The target is bL21, a protein of the large ribosomal subunit, from an unclassified Candidatus Saccharibacteria. The site is mostly beta strand, with hydrophobic side chains such as leucine, valine and methionine beside backbone groups available for hydrogen bonding. All structures and binding outcomes here come from computation, not measurement.

Target sequence: MADKTTKKAVIATGGKQYLVSEGETLLVELLTPAKDASFEALMVIDGDNVTVGAPIVEGVKVTADITEQVVKADKITAIRYKAKKRVHKTKGHRQRHTQIKITKIS

The starting design is an 88-residue minibinder: SMLREYLYRIMRKLGEMKSDNGYAVMQSRLRMKSGKEAFLFVQYDRKKDKFKFYLRDSSGKVIKFDSVEEMEEFFEKNGEEVKEIIEQ

This is the structural model for those sequences.
């Protein structure tokens, strides 16, 4: 059973949406260099109380510290089809993310 | 139905997404044939392998559903039919 006192929010950044909690560390799409970040919430889950934005929940802000500005993602193996056959060779491709820690969902 | 087909497509997308914290979410805006709008969040909890649906209706009321069938029944009971779905 989930902890009813844990507040969660949905934020959107870099074309993706994330369901986050206070104190959580996560990787998001690369952000502009800064010490911290602030997001509007699209939905807030506070125990049994759920507030859904239309599209944004007014008066709620999600703040985070940027704990690592650039994090290279694990190597991704790409499988490609070329014409009539599949190429199986591994190509290194590193995607860059920003690591953030959610500090407050107000 | 358009809604059912959309929902299963979104659920498949969410099930395939990688997530650091075990959750995947997607917001959609629904326009009803009546002209009313609603906002839908589909949430996948990877740890529990379960989907939840949160619908904000045109009056601002939030309704929770545990399945596509529950949501379809809700729209049918209320005489609403989805005309258009806008993925956000």
């Amino acid at each position: 059973m989930a902890d009813k006192t844990t507040k969660k929010a949905v934020i959107a950044t870099g074309g993706k949406q994330y369901l986050v909690s206070e104190g959580e560390t996560l990787l998001v799409e690369l952000l502009t260099p800064a010490k911290d970040a602030s997001f509007e919430a699209l939905m807030v889950i506070d125990g049994d109380n759920v507030t859904v934005g239309a599209p944004i929940v007014e008066g709620v802000k999600v703040t985070a510290d940027i704990t690592e500005q650039v994090v290279k993602a694990d190597k991704i193996t790409a499988i490609r089809y070329k014409a009539k056959k599949r190429v199986h060779k591994t190509k290194g491709h590193r995607q860059r993310h920003t690591q953030i820690k959610i500090t407050k969902i107000s | 139905s358009m809604l059912r087909e959309y929902l299963y497509r979104i659920m498949r997308k969410l099930g395939e997404m990688k997530s650091d914290n075990g959750y995947a979410v997607m917001q959609s805006r629904l326009r009803m044939k009546s002209g009313k709008e609603a906002f839908l969040f589909v949430q996948y909890d990877r740890k529990k392998d379960k989907f939840k649906f949160y619908l904000r209706d045109s009056s601002g009321k939030v309704i929770k559903f545990d399945s596509v069938e529950e949501m379809e029944e809700f729209f049918e009971k209320n005489g609403e039919e989805v005309k258009e779905i806008i993925e956000q």

The binder meets the site with its own sheet, its first strand lying along target Q17 to L19 and its later strands covering target M43, V50 and V52. Each trial edits the template, meaning the best design so far, and is compared with it. Edits always name binder residues.

In trial 1, the binder bearing Q27F and F39T is predicted to fall far short of the template. Binder Q27 makes a backbone hydrogen bond to target Q17, and binder F39 rests on target A54 and P55. The variant has no reliable pose, so we can only suspect that the new ring crowds the interface or that threonine covers too little.

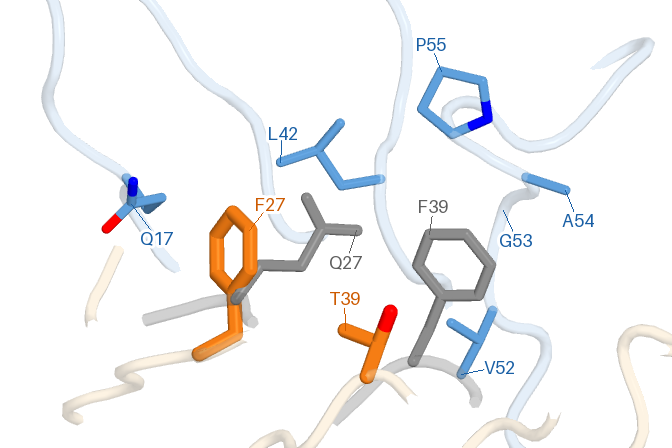
Q27F and F39T near target Q17, A54 and P55, with old side chains gray, new ones orange and target residues blue. Only one of the repeated predictions is pictured each time, with dashes for its possible hydrogen bonds; the text goes by what most predictions agree on, which may be fewer bonds.

Introduced in trial 2, N21Y and Y23R give a predicted affinity that is badly compromised. Binder N21 hydrogen-bonds to target E24 and the L19 backbone, while binder Y23 lies against target K8 and L19. No clear pose emerges. Tyrosine may not reproduce the amide's bonds, and arginine brings positive charge near target K8.

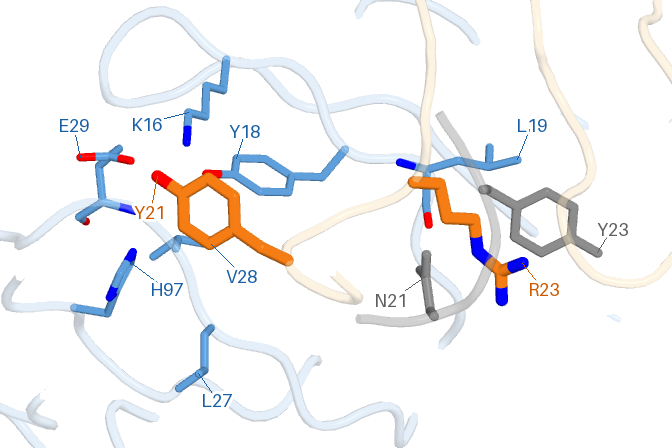
N21Y and Y23R, overlaid on the template's pose, near target Y18, L19 and L27.

K18E and M26L, placed in the template in trial 3, favorably shift predicted binding. Position 18 has no steady contact before or after, and position 26 only grazes target Q17 with either side chain, so the contacts do not explain the gain. Both edits are carried forward.

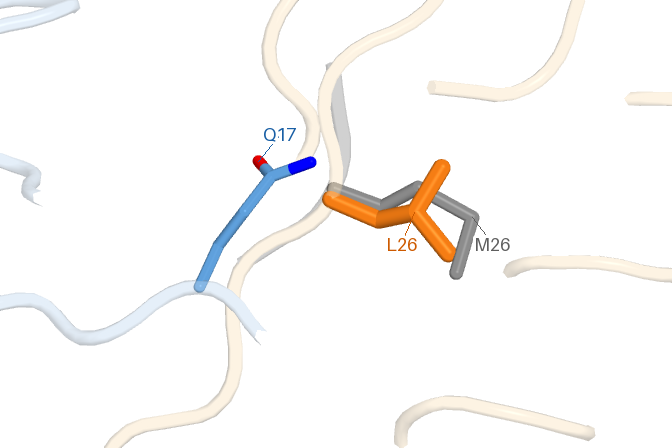
M26L beside target Q17.

In trial 4, N21L and Q43M are predicted to weaken binding. Binder M43 touches target L19 as glutamine did. Binder L21 leans on target Y18 but cannot make asparagine's hydrogen bonds, and binder D20 and K64 lose their backbone partners too. The new nonpolar contact apparently does not repay these losses.

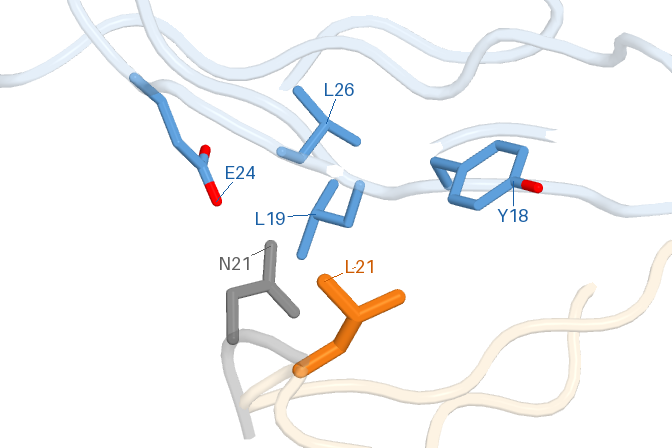
N21L among target Y18, L19, E24 and L26.

The trial 5 binder, bearing F41Y and K64D, greatly underperforms the template in prediction and has no dependable pose. Binder F41 sits among target V10, L42, M43 and V52, where an added hydroxyl might be buried without a partner. Binder K64 touches target V50 and bonds to the D48 backbone, and an aspartate there could be repelled by that acidic residue.

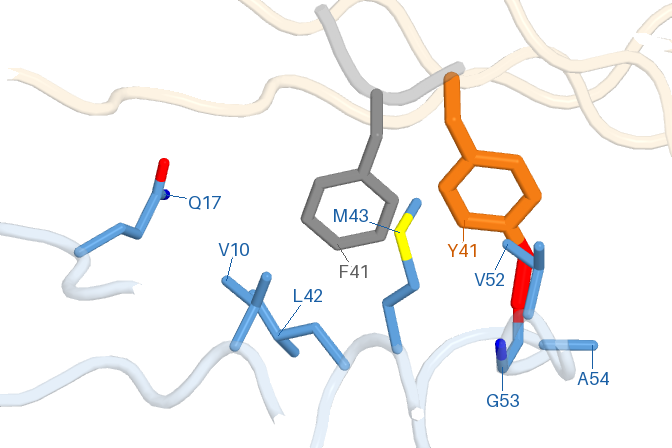
F41Y among target V10, L42, M43 and V52.

Trial 6 introduces Y23I and K64D, and computed affinity drops steeply. These replace the binder's ring on target L19 and its lysine near target D48 and V50. With the pose again unresolved, the shared K64D is a suspect, but the branched isoleucine may also fit poorly.

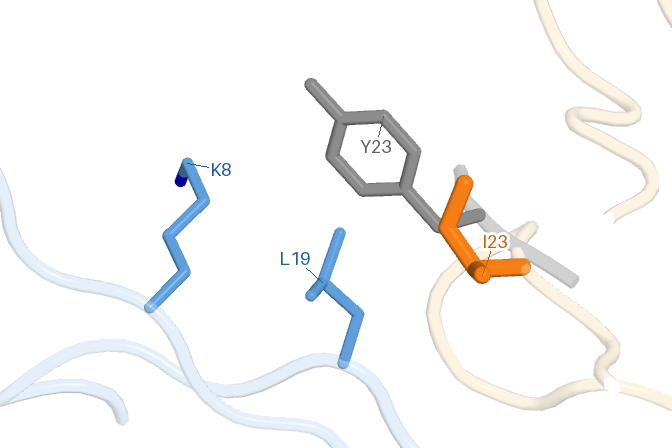
Y23I near target K8 and L19.

F41Y and K64S, in trial 7, shift predicted binding very unfavorably, leaving no trustworthy pose. Serine adds no negative charge near target D48, so repulsion cannot account for this result. Suspicion grows around a hydroxyl in the nonpolar patch by target V10 and M43, although the binder's lysine is missing here too.

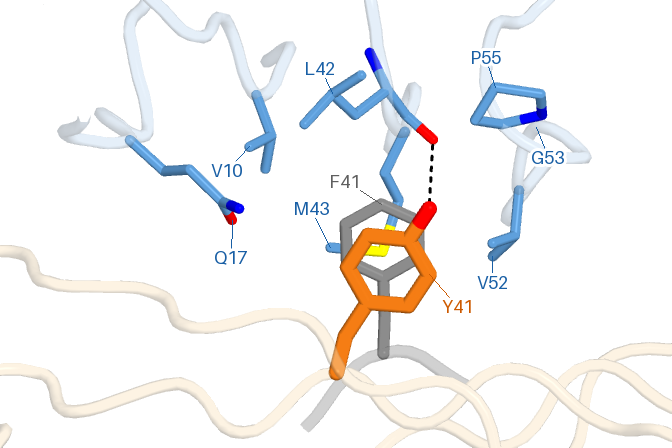
F41Y beside target V10, M43 and V52.

In trial 8, D20I and Q27L are predicted to loosen binding. Binder I20 touches target L27 but gives up aspartate's hydrogen bond to its backbone. Binder L27 keeps the backbone bond to target Q17 and reaches target L42 and M43. Yet the pose moves, and binder N21 loses its bond to target L19: added hydrophobic contact can come at the expense of neighboring interactions.

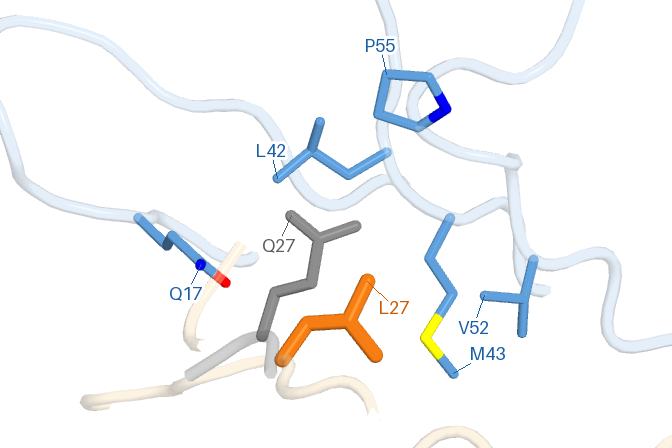
Q27L near target Q17, L42 and M43.

Bearing V25I and V62W, the trial 9 binder is predicted to do much worse than the template. Binder V25 fits against target V10, Q17, Y18 and L19, and binder V62 against target V50 and V52. Both replacements are larger and may not fit, though without a credible pose this remains a guess.

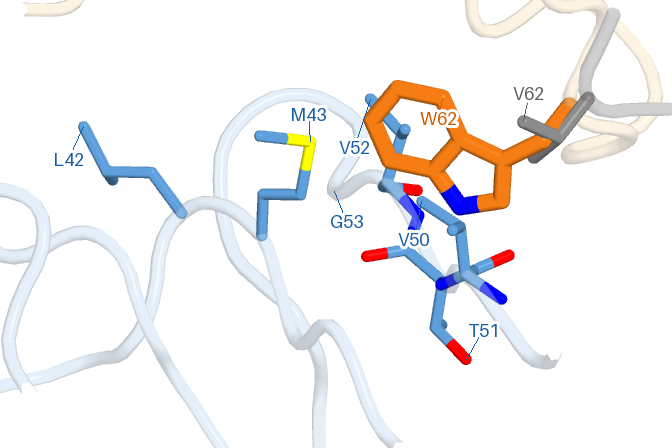
V62W, overlaid on the template's pose, near target V50 and V52.

Y54F and R56H, introduced in trial 10, severely compromise predicted affinity. Binder Y54 covers target M43 and V50, while binder R56 lies along target V52 and A54 and bonds to the V52 backbone. The edits remove a hydroxyl and shorten the reach at 56. No firm pose is available to show which matters.

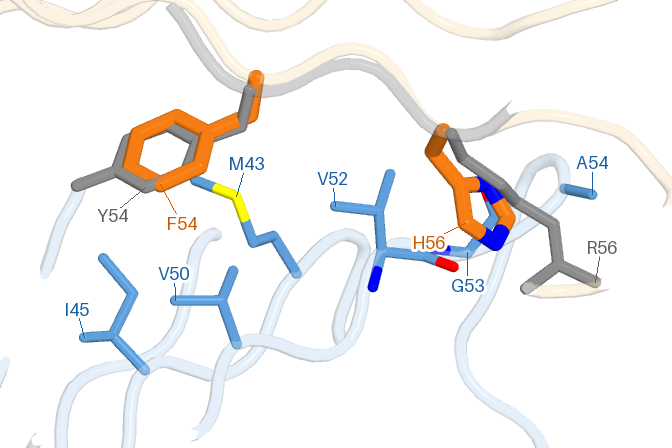
Y54F and R56H, overlaid on the template's pose, near target M43, V50, V52 and A54.

In trial 11, Y23R and R56E move predicted binding sharply downward, and the pose is uncertain. The binder loses its ring on target L19, and glutamate cannot donate arginine's hydrogen bond to target V52. Y23R also featured in trial 2, so R56E need not be the main cause.

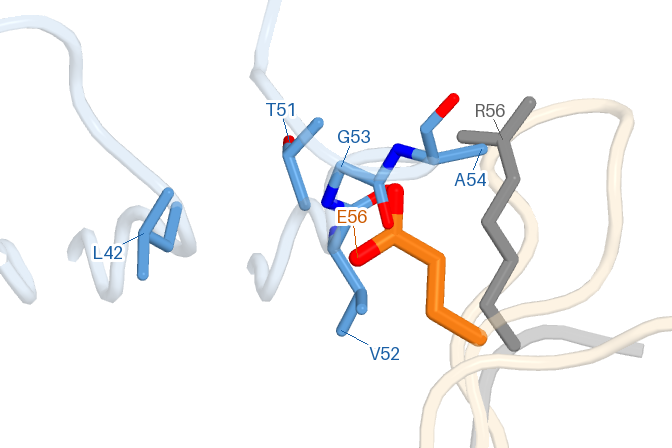
R56E, overlaid on the template's pose, near target V52, G53 and A54.

In trial 12, Q27K and F41L are predicted to strengthen binding. Binder K27 keeps the backbone bond to target Q17, touches target L42 and bonds to the backbone of target G53 and P55, as suits a long, flexible donor. Binder L41 retains target V10 and M43 but releases L42 and V52. Binder Q88 gains contact with target P55, while binder K64 loses its bond to target D48, which therefore seems dispensable. Both edits join the template, their separate contributions unknown.

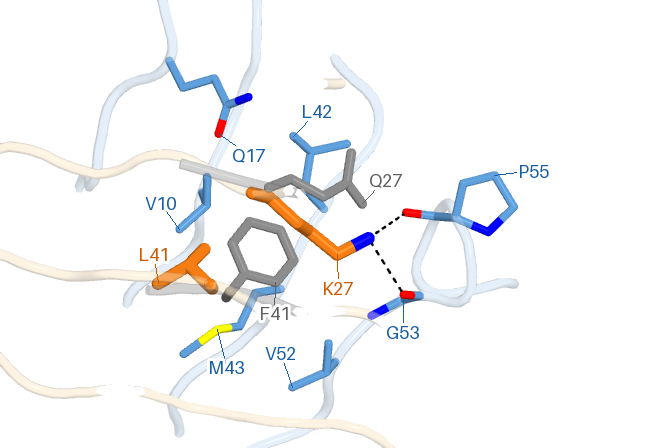
Q27K and F41L near target V10, Q17, L42, M43, G53 and P55.

The binder bearing E18N and D20G, in trial 13, lags far behind the template in predicted binding. Binder E18 brushes target R80, whereas the uncharged N18 brushes target K16. Binder G20 trades aspartate's bond to target L27 for a backbone bond to target Q17, and binder Q88 leaves target P55. Losing both acids may dislodge this loop.

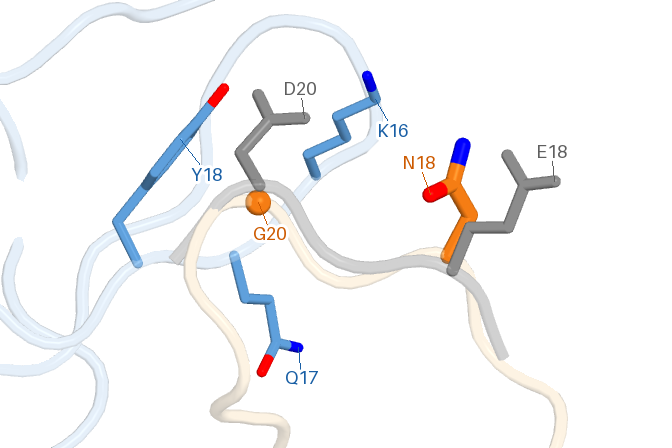
E18N and D20G near target K16, Q17 and Y18, with the template overlaid on the variant's pose.

Introduced in trial 14, Q43I and R56Y improve predicted affinity. Binder I43 packs against target L19, which glutamine now only skims. Binder Y56 forgoes arginine's backbone bond and covers target M43 and V52. Better coverage of this hydrophobic face plausibly outweighs the contacts binder K27 loses with target L42 and G53. Both edits are kept.

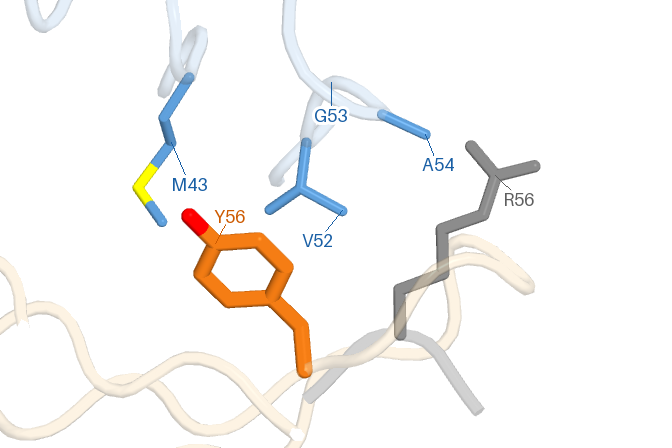
R56Y beside target M43, V52 and A54.

E16L and R46F, placed in the template in trial 15, leave predicted binding about where it was. Neither original residue has a steady contact. Binder L16 now touches target K82, and binder F46 touches target Y81 and K82, but these peripheral contacts seem to add little. The template stays unchanged.

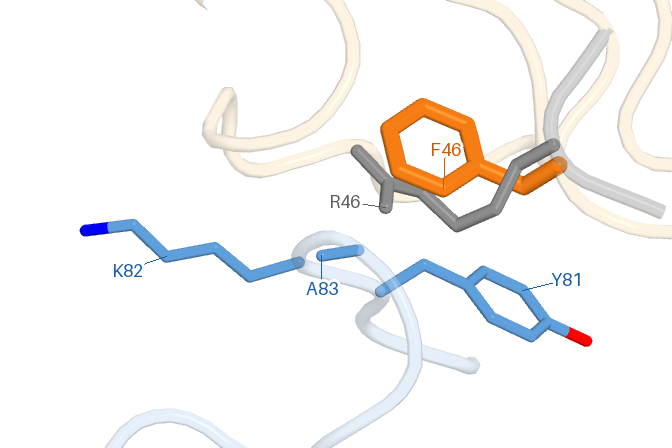
R46F near target Y81, K82 and A83.

In trial 16, Y23S and Q88I are predicted to reduce binding. Binder S23 still touches target L19, with much less surface to offer. Binder I88 makes a backbone bond to target Q17, which glutamine scarcely reached. Meanwhile binder D20 loses its hold on target L26 and L27, suggesting a cost in the neighboring loop.

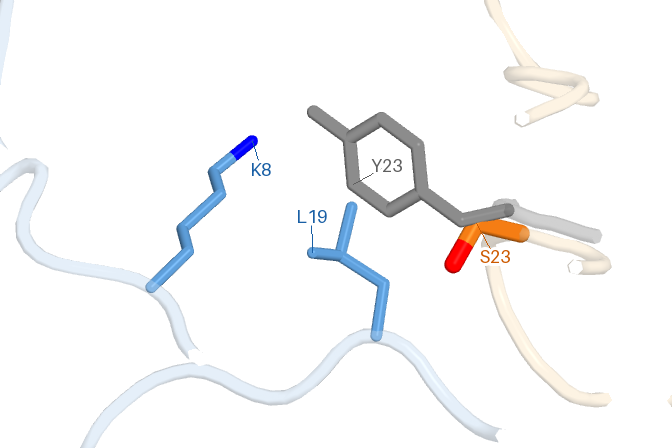
Y23S near target K8 and L19.

The trial 17 binder, bearing E16L and Y56R, is predicted to perform like the template and does not replace it. Position 16 has no steady contact either way. Binder R56 gives up target M43 but regains A54 and the V52 backbone bond, and the pose shifts, returning binder K27 to target L42. Arginine and tyrosine thus look comparable here, hinting that Q43I mattered in trial 14.

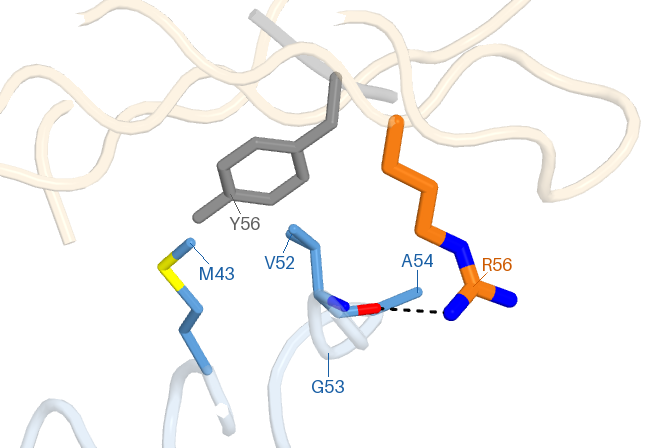
Y56R near target M43, V52 and A54.

E18K and Y54N, introduced in trial 18, give a far poorer predicted affinity and no convincing pose. In this template binder E18 forms a salt bridge with target R80, which lysine would be expected to repel. Asparagine also removes the binder's ring from target M43 and V50. Either loss could be responsible.

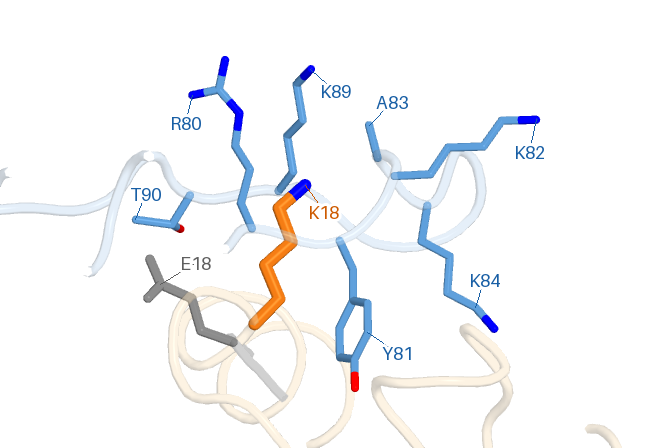
E18K near target R80, K82 and K84.

In trial 19, D20I and Y56R unfavorably shift predicted binding. The pose moves, and binder R56 makes the same contacts as in trial 17, where it was tolerated. That points toward D20I: aspartate nestles against target L26 and L27 and bonds to the L27 backbone, whereas isoleucine hardly reaches L27.

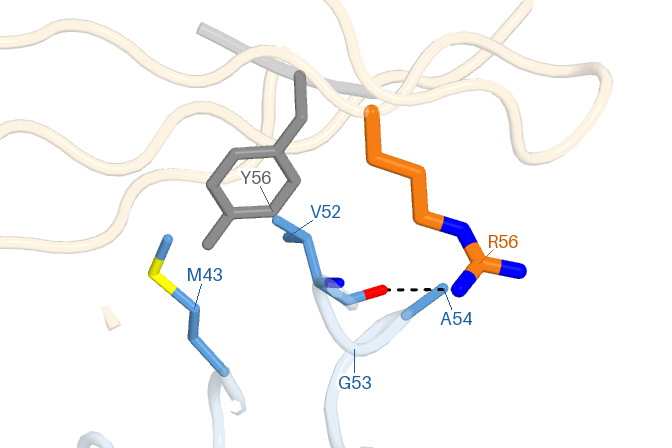
Y56R beside target M43, V52, G53 and A54.

The best design is therefore the one from trial 14, carrying K18E, M26L, Q27K, F41L, Q43I and R56Y. It has a confidently modelled interface and is predicted to bind far better than the start.

Final sequence: SMLREYLYRIMRKLGEMESDNGYAVLKSRLRMKSGKEAFLLVIYDRKKDKFKFYLYDSSGKVIKFDSVEEMEEFFEKNGEEVKEIIEQ

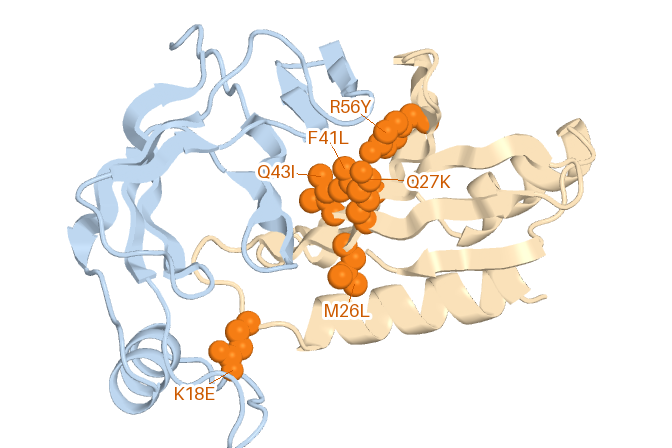
The final complex, with the target pale blue, the binder pale orange and side chains that differ from the start as orange spheres.

The predictions favor a binder that covers this target's hydrophobic strands with moderately sized nonpolar side chains and well-placed tyrosines. Binder Y23, V25 and I43 surround target L19, and binder L41 meets target V10 and M43. Binder Y54, Y56 and V62 cover target M43, V50 and V52, with arginine a plausible alternative at 56.

Beside that face, the predictions favor polar partners: glutamate at binder position 18 for target R80, aspartate at 20 for the target L27 backbone, and asparagine at 21 for target E24 and the L19 backbone. Binder position 27 bonds to target Q17 through its backbone and accommodates lysine.

They disfavor hydrophobic replacements at binder positions 20 and 21, removing the loop's acids, replacing tyrosine at 23 or 54, a hydroxyl at 41, and extra bulk at 25 or 62. Because every edit came with a partner, these preferences are inferences, and they are firmest where the same pattern recurs.